# Side-chain swaps in a nanobody against a bacterial corrinoid adenosyltransferase

The starting design was a nanobody (VHH) that sat mainly on loops of its target, a bacterial corrinoid adenosyltransferase.

Target sequence: MIKGLIQVYTGGGKGKTTAALGLALRAVGRNMKVLIVQFMKKWDYGELHSVKLIPNITLETFGTKEFVYKGKAKKIDYEEAKNAFSFGIEGMQSGDYDIVIFDELNMALYYELLDLKEVVEKLKRKPDNVEVVITGRRAPEEIIEIADLVTEMKEIKHPYQKGIEARRGIEY

Starting design: QLQLVESGGGLVQAGGSLRLSCTASGSTDWMGWFRQGPGKEREFVAVINKDGGLTYYVDSVKGRFTISRDNAKNTLYLQMNSLKSEDTAVYYCAALDESIYFVEYWGKGTRVTVSS

Co-folded model of the target and the binder:
């Protein structure tokens, strides 16, 4: 019943993934179903553990443990990005989810692991009742153009500039 | 055009220790160490995030190597203890993007030789 929009969280500051997770948490409190698809993930972060405890949130993580050298992405890197995107698009079209979050899709596009035109075309086919959230530091202009809301996370000040070390449960 | 300069490589006996340093010409996000042994492909050794709270290591060096950084000096370190002959390699400093998936910049490398 609710008209779904496209939201983009971008920029170099902290909070992009956290904001998307916060939206997911709010939505499941209203009995909504959320799909989260993570691109380019090698290791399990703390937020993944918390999300797995929450009913109505489905989390799928894609990526390889291999590092990509500049200009040297391997076939498996492209396959993992395509699998992640296809999984998210299938979820978006399925009728099973009210919200689909493409976590780090902007960076998969920035590094050219996916065809930008194809991604934009498929995102434009979003059902009217599905909310899509796209995160990543470097949102392509074409992604910004199709979005209804774009939020830039800008780093203004950071404690590392004053020698403050990372604190468990807060930075990691 | 970020520049990365490694130092601290050398010859060391098996069981010994060595500390590598890498100075960056500017601010960086994730940094790491990679190595390339004779006739081998370059492999991941360790990475550390911008504020130092998250580190990851290849299994073969866990418990022996420690990555750290000093952001006031734009310097990355690798403390290598209990060195083995298989640790012989050219060690490269790297700057990575925030997703820790792509290496954006490489240093020239510093050679570490572990003799028996």
């Amino acid at each position: 019943m609710i008209k779904g929009l496209i939201q983009v969280y971008t920029g170099g500051g902290k909070g992009k993934t956290t904001a998307a997770l916060g939206l997911a948490l709010r939505a499941v409190g209203r009995n909504m179903k959320v799909l989260i698809v993570q691109f380019m993930k090698k290791w399990d972060y703390g937020e993944l553990h918390s999300v797995k405890l929450i009913p109505n949130i489905t989390l799928e993580t894609f990526g390889t443990k291999e590092f990509v050298y500049k200009g040297k992405a391997k076939k498996i890197d492209y396959e993992e990005a395509k699998n992640a995107f296809s999984f998210g698009i299938e979820g978006m079209q399925s009728g099973d989810y009210d919200i689909v979050i493409f976590d780090e899709l902007n960076m998969a596009l920035y590094y050219e692991l996916l065809d930008l035109k194809e991604v934009v075309e498929k995102l434009k086919r979003k059902p009217d009742n599905v909310e899509v959230v796209i995160t990543g530091r470097r949102a392509p202009e074409e992604i910004i153009e199709i979005a209804d809301l774009v939020t830039e996370m800008k780093e203004i000040k950071h404690p590392y500039q004053k020698g403050i070390e990372a604190r468990r449960g807060i930075e990691y | 055009q970020l520049q990365l300069v490694e130092s601290g490589g050398g010859l060391v006996q098996a069981g010994g220790s060595l500390r590598l340093s890498c100075t960056a010409s500017g601010s960086t996000d994730w940094m790491g160490w990679f190595r390339q042994g004779p006739g081998k492909e370059r492999e991941f050794v360790a990475v550390i995030n911008k504020d130092g709270g998250l580190t990851y290591y290849v299994d073969s060096v866990k418990g022996r190597f420690t990555i750290s950084r000093d952001n006031a000096k734009n310097t990355l370190y690798l403390q290598m203890n209990s060195l083995k002959s298989e640790d012989t390699a050219v060690y490269y400093c790297a700057a990575l993007d925030e997703s820790i998936y792509f290496v954006e910049y490489w240093g020239k490398g510093t050679r570490v030789t572990v003799s028996s």

Residues are numbered sequentially along each chain, without an antibody numbering scheme. Binder Phe34, Phe44, Val47 and Tyr56 together covered target Trp43 and Phe67, while binder Tyr101 and Val103 formed backbone hydrogen bonds with target Val68. Binder Lys50 and Glu98 made salt bridges with target Glu155 and Lys16, respectively.

All structures and binding outcomes here were predicted in silico rather than measured. Each candidate was built on and compared with the incumbent, the best design so far.

## 1. Leu54→Phe

Binder Leu54 lay against target Tyr45 and Tyr172. The Leu54→Phe variant was predicted to bind less strongly and was dropped. It could not be placed reliably on the target, so contacts offered no explanation.

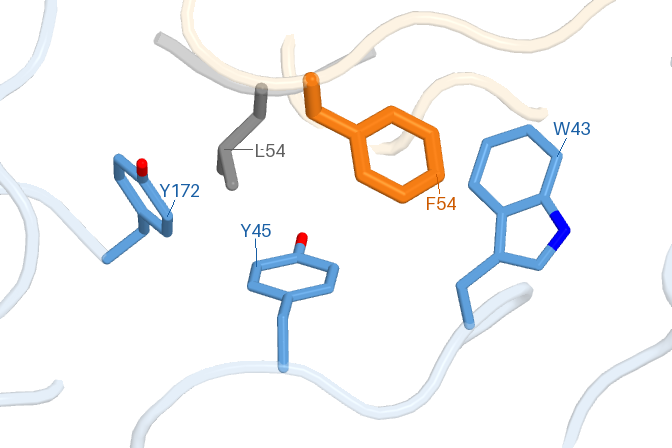
Leu54→Phe near target Trp43, Tyr45 and Tyr172, with the old side chain gray, the new one orange and target residues blue. Here and below, any dashes link polar atoms that lie close in one sampled model; the text follows the consensus of the predictions, so the two can differ.

## 2. Ser27→Tyr + Glu98→Asp

Binder Ser27 grazed target Tyr160, while binder Glu98 paired with target Lys16 and touched Arg137. Engineered into the incumbent, these swaps preserved predicted binding and were not kept. Tyr27 rested on target Tyr160, and the shorter Asp98 lost both contacts while staying near the like-charged target Glu104. Gain and loss may have cancelled.

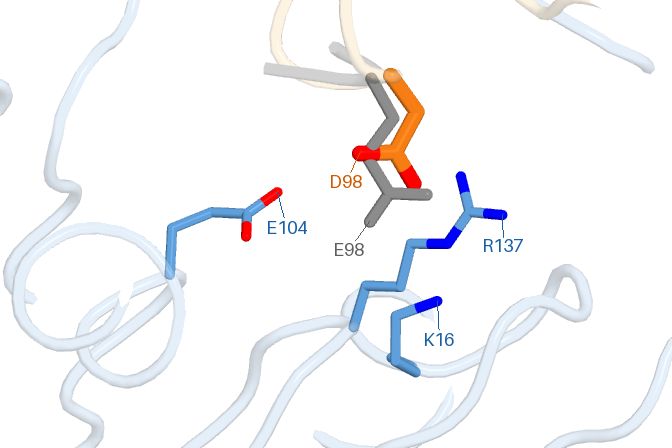
Glu98→Asp with target Lys16, Glu104 and Arg137.

## 3. Leu96→Ile

Binder Leu96 contacted target Phe67. Leu96→Ile left the nanobody a weaker predicted binder, and the incumbent stood. No dependable pose emerged to show why moving the side chain's branch point mattered.

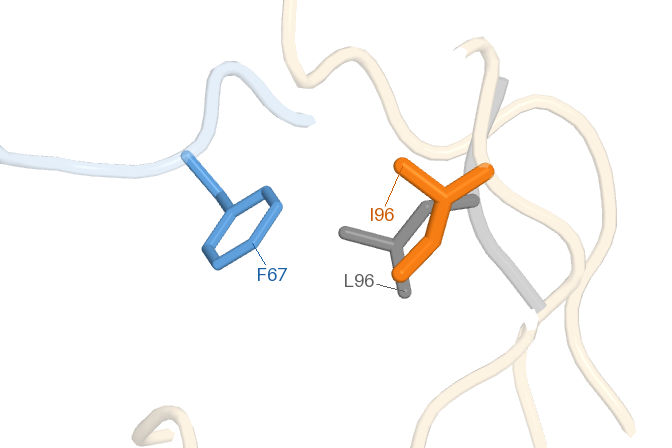
Leu96→Ile beside target Phe67.

## 4. Gly52→Arg + Leu54→Tyr

Binder Gly52 skimmed target Ala166, and binder Leu54 touched target Tyr45 and Tyr172. The double variant was expected to bind about as strongly and was not adopted. Its placement was uncertain, leaving the new contacts unknown.

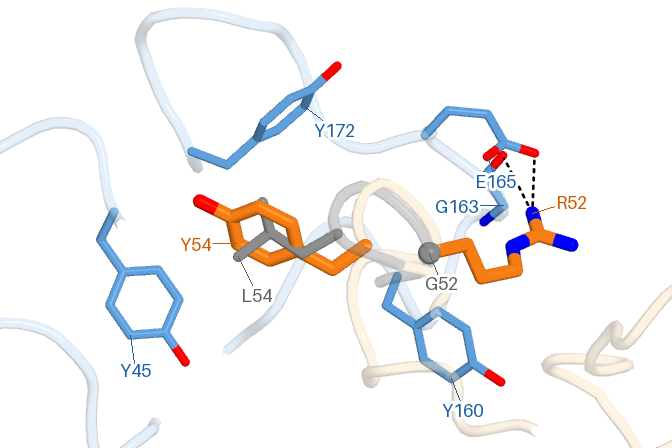
Gly52→Arg + Leu54→Tyr near target Tyr45, Tyr160, Glu165 and Tyr172.

## 5. Tyr101→Trp + Phe102→Gly

Binder Tyr101 hydrogen-bonded to target Thr64 and Asp77, and binder Phe102 nestled among target Met40, Val68, Tyr111 and Leu113. Introduced together, the swaps loosened predicted binding and were discarded. Removing a nonpolar side chain at 102 was a plausible cause, but no reliable pose supported this.

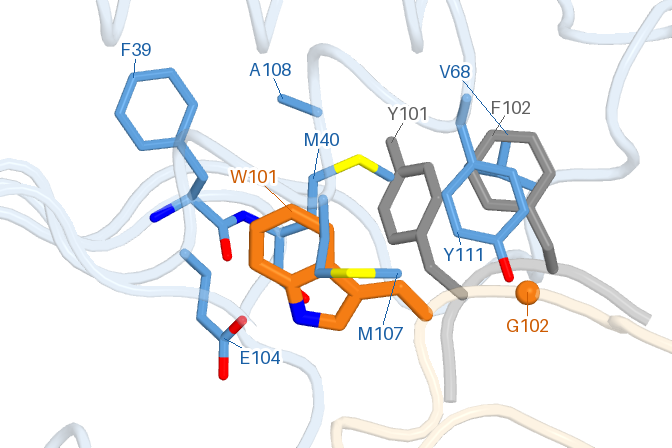
Tyr101→Trp + Phe102→Gly near target Met40, Val68, Met107 and Tyr111.

## 6. Gly53→Tyr + Ile100→Gly

Binder Gly53 scarcely reached target Ala166 and Tyr172, and binder Ile100 leaned on target Trp43. The pair made the nanobody a stronger predicted binder and was carried forward.

Tyr53 now packed against target Ala166 and Tyr172. Gly100 made only light contacts, and binder Trp30 came to rest on target Trp43, although hydrogen bonds to target Tyr111 and Asp77 were lost. The added ring may have filled a gap, or glycine may have eased crowding; the two effects were not separated here.

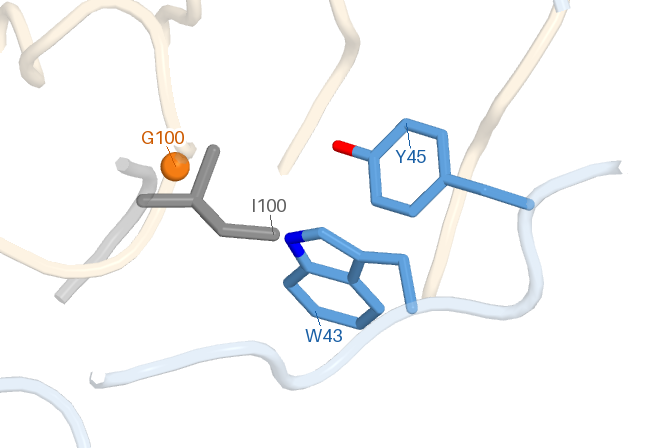
Ile100→Gly with target Trp43 and Tyr45.

## 7. Ser27→Asp + Tyr101→Trp

Binder Ser27 brushed target Tyr160, while binder Tyr101 touched target Met40, Lys42, Gly63 and Val68 and bonded to the Thr64 backbone. The variant was predicted to bind about as strongly, so the incumbent remained. Asp27 found no stable partner. Trp101 lost the Thr64 bond but kept most of the packing and reached target Phe67, which perhaps compensated.

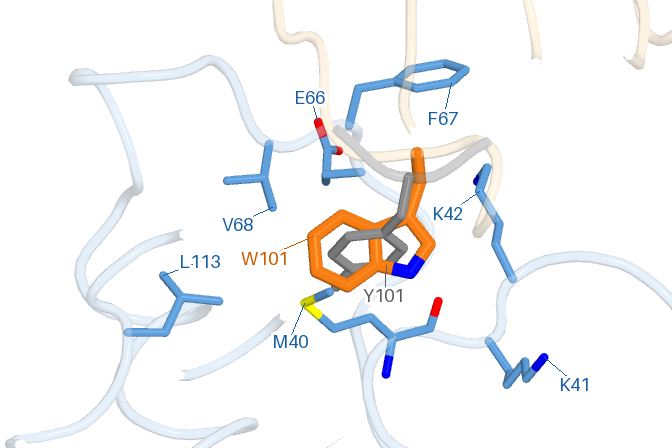
Tyr101→Trp among target Met40, Lys42, Phe67 and Val68.

## 8. Tyr53→Phe

Binder Tyr53 rested on target Ala166 and Tyr172. In the incumbent, Tyr53→Phe preserved modelled binding and was not retained. Phenylalanine made the same contacts, suggesting that the hydroxyl added little.

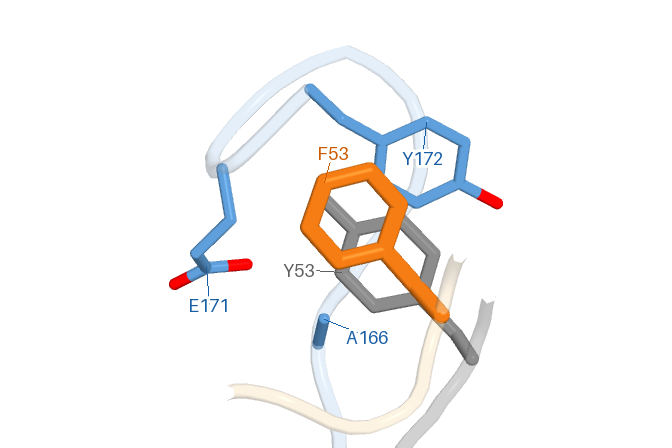
Tyr53→Phe with target Ala166, Glu171 and Tyr172.

## 9. Ser99→Leu

Binder Ser99 hydrogen-bonded through its backbone to target Trp43. Ser99→Leu yielded a stronger predicted binder, which became the incumbent.

Leu99 packed against target Met40, Glu104 and Met107, and its backbone bonded to target Tyr45. Methionines offer a pliable nonpolar surface, and burying leucine there probably outweighed the loss of the salt bridge between binder Glu98 and target Lys16.

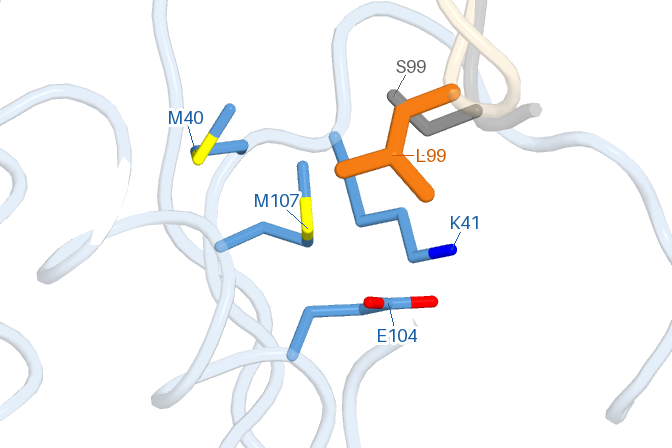
Ser99→Leu among target Met40, Glu104 and Met107.

## 10. Tyr101→Ser

Binder Tyr101 lay on target Met40, Lys42 and Val68 and hydrogen-bonded to Thr64 and Asp77. The Tyr101→Ser variant was expected to bind less strongly and was rejected. Serine still touched target Lys42 and bonded to the Met40 and Val68 backbones, but lost the remaining contacts. Since tryptophan had been tolerated, the position seemed to need a large ring.

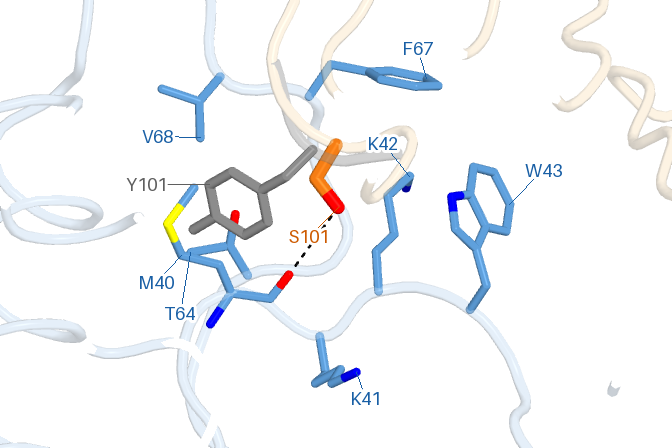
Tyr101→Ser with target Met40, Lys42, Thr64 and Val68.

## 11. Phe102→Val

Binder Phe102 contacted target Met40, Val68 and Tyr111. Built into the incumbent, Phe102→Val tightened predicted binding and was kept. Valine held on to target Val68 and Tyr111 and exchanged Met40 for Lys70, while binder Glu104 regained packing against target Tyr111. A compact, β-branched residue may have better suited this stretch, which paired with the target's backbone.

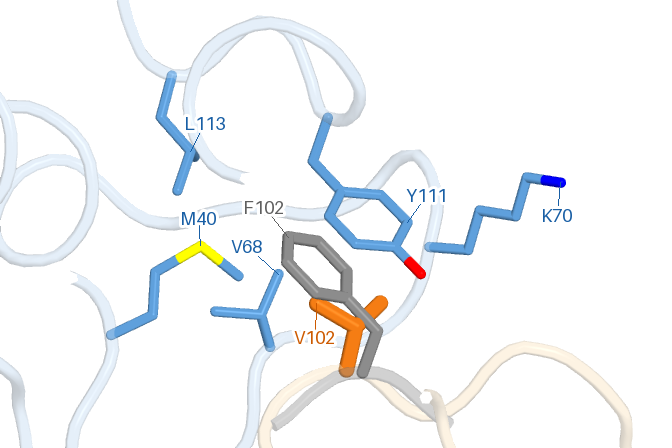
Phe102→Val near target Met40, Val68, Lys70 and Tyr111.

## 12. Tyr53→Asn

Binder Tyr53 touched target Ala166, Glu171 and Tyr172 and bonded to the Glu171 backbone. Tyr53→Asn left an about equally good predicted binder, and the incumbent stayed. Asparagine retained target Ala166 and Tyr172, implying that the Glu171 contacts were dispensable.

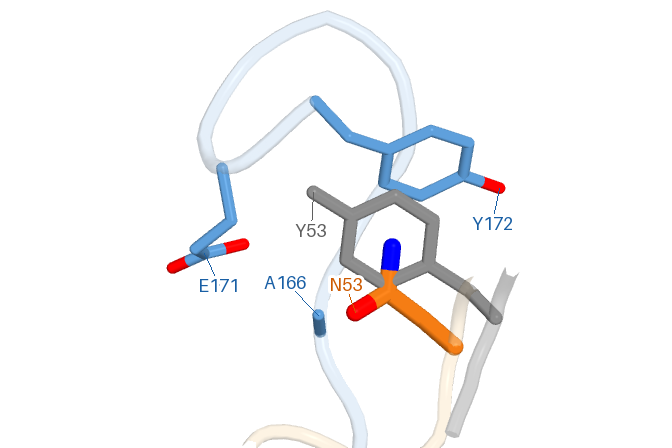
Tyr53→Asn beside target Ala166, Glu171 and Tyr172.

## 13. Leu54→Phe + Leu96→Ile

Binder Leu54 and Leu96 touched target Tyr45 and Phe67, respectively. The double variant was predicted to bind more strongly and became the incumbent.

Phe54 spanned target Trp43 and Tyr45, plausibly extending an aromatic cluster, and Ile96 stayed on target Phe67. Binder Gly100 gained a backbone hydrogen bond to target Trp43, and binder Val103 reached target Phe67. Each swap alone had fared worse in the starting design, so the benefit presumably depended on their pairing or on the intervening changes.

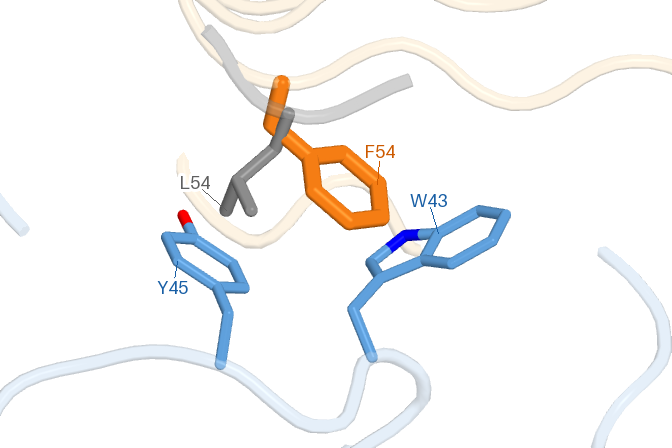
Leu54→Phe with target Trp43 and Tyr45.

## 14. Lys50→Leu + Tyr53→Gly

Binder Lys50 paired with target Glu155 and touched Tyr160, close to the like-charged Arg137. Binder Tyr53 covered target Tyr45, Ala166, Glu171 and Tyr172. Together, the swaps preserved computed binding and were not adopted.

Leu50 kept target Tyr160, Gly53 made only glancing contacts, and binder Asp51 gained a backbone hydrogen bond with target Ala166. That bond and reduced charge repulsion may have offset the lost ring and salt bridge.

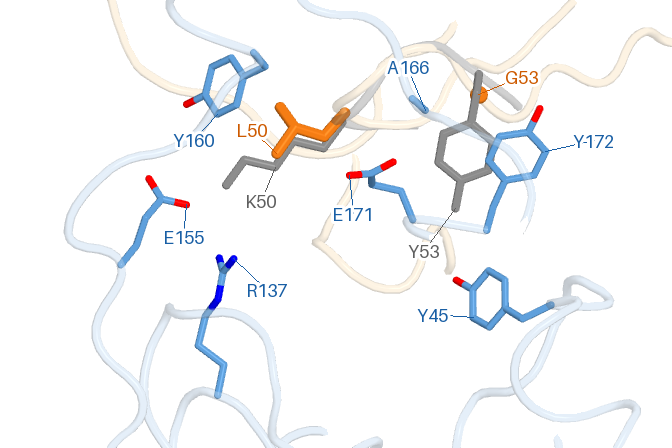
Lys50→Leu + Tyr53→Gly near target Arg137, Glu155, Tyr160, Ala166 and Tyr172.

## 15. Tyr56→Arg

Binder Tyr56 lay against target Trp43. Tyr56→Arg left the nanobody a comparable predicted binder and was not kept. Arginine made the same contact, perhaps because its flat, charged end can also rest on an aromatic ring.

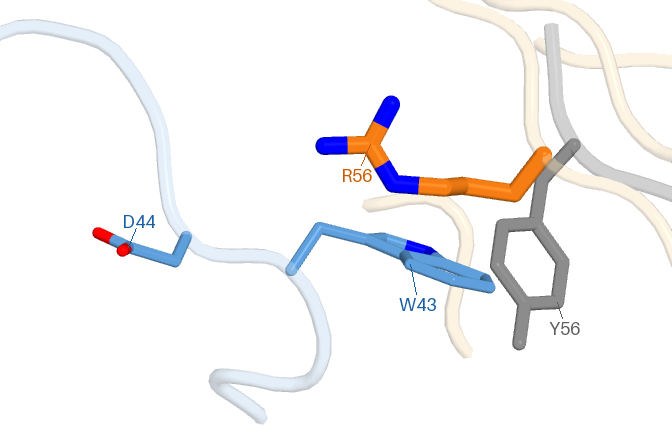
Tyr56→Arg beside target Trp43 and Asp44.

## 16. Glu98→Gly + Leu99→Gly

Binder Glu98 formed a salt bridge with target Arg137, and binder Leu99 sat among target Met40, Glu104 and Met107. The variant was predicted to bind far less strongly and was dropped. Both glycines hardly reached the target, although binder Asp97 gained salt bridges to target Arg137 and Arg138. Lost nonpolar packing and a more flexible loop were likely causes.

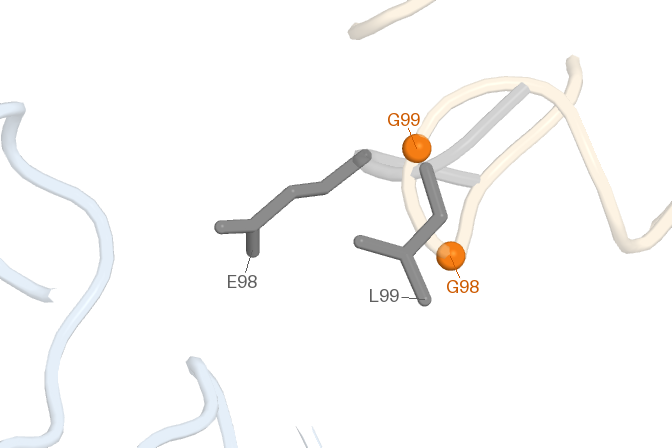
Glu98→Gly + Leu99→Gly, with the old binder laid onto the new pose.

## 17. Tyr53→Lys + Gly100→Trp

Binder Tyr53 contacted target Tyr45, Ala166, Glu171 and Tyr172, and the backbone of binder Gly100 bonded to target Trp43. Engineered into the incumbent, the swaps greatly loosened predicted binding and were rejected. No trustworthy pose resulted. Because position 53 had accepted varied residues, crowding by Trp100 seemed the likelier cause, though the lysine could not be excluded.

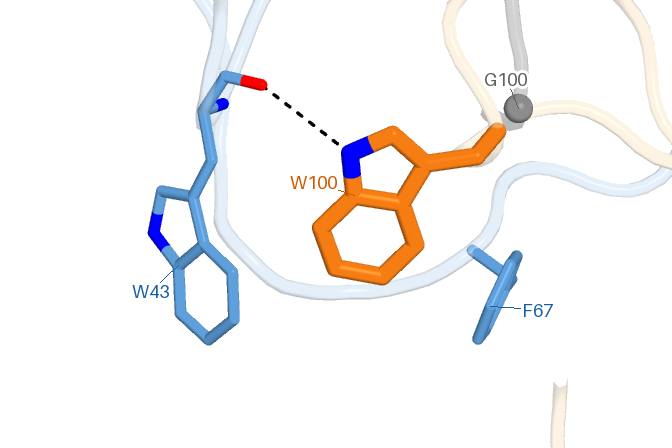
Gly100→Trp near target Trp43 and Phe67.

## The final design and what the target wants

Candidate 13 was best overall, with a confidently modelled interface and far better predicted binding than the start. It carried Gly53→Tyr + Leu54→Phe + Leu96→Ile + Ser99→Leu + Ile100→Gly + Phe102→Val.

Final design: QLQLVESGGGLVQAGGSLRLSCTASGSTDWMGWFRQGPGKEREFVAVINKDGYFTYYVDSVKGRFTISRDNAKNTLYLQMNSLKSEDTAVYYCAAIDELGYVVEYWGKGTRVTVSS

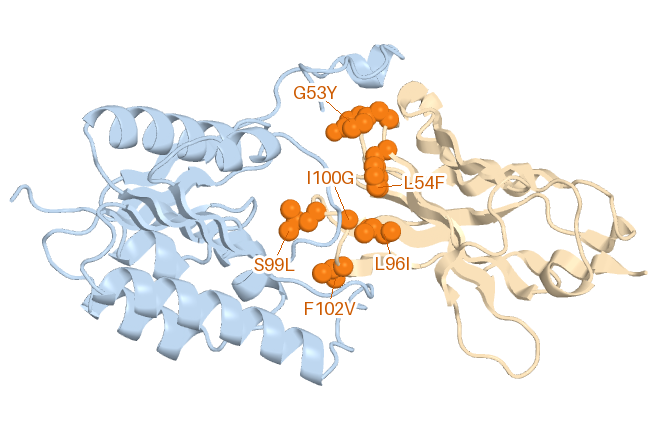
The final complex, with the target pale blue, the binder pale orange and side chains that differ from the start as orange spheres.

The predictions favored nonpolar coverage of target Trp43, Tyr45 and Phe67, supplied by binder residues including Trp30, Phe34, Phe44, Val47, Phe54 and Ile96. The last two helped as a pair in a later design, but not singly in the first.

In the binder's long loop, they favored leucine at 99 against target Met40 and Met107, glycine at 100 beside target Trp43, a large aromatic residue at 101 and a compact nonpolar one at 102, with backbone pairing to target Val68 and Lys70. Binder positions 27, 50, 53 and 56 appeared more tolerant, and individual salt bridges could be lost without a net penalty.

The predictions argued against shrinking binder position 101. On the evidence of paired swaps only, they also disfavored bulk at 100, glycine at 102 and glycines at both 98 and 99.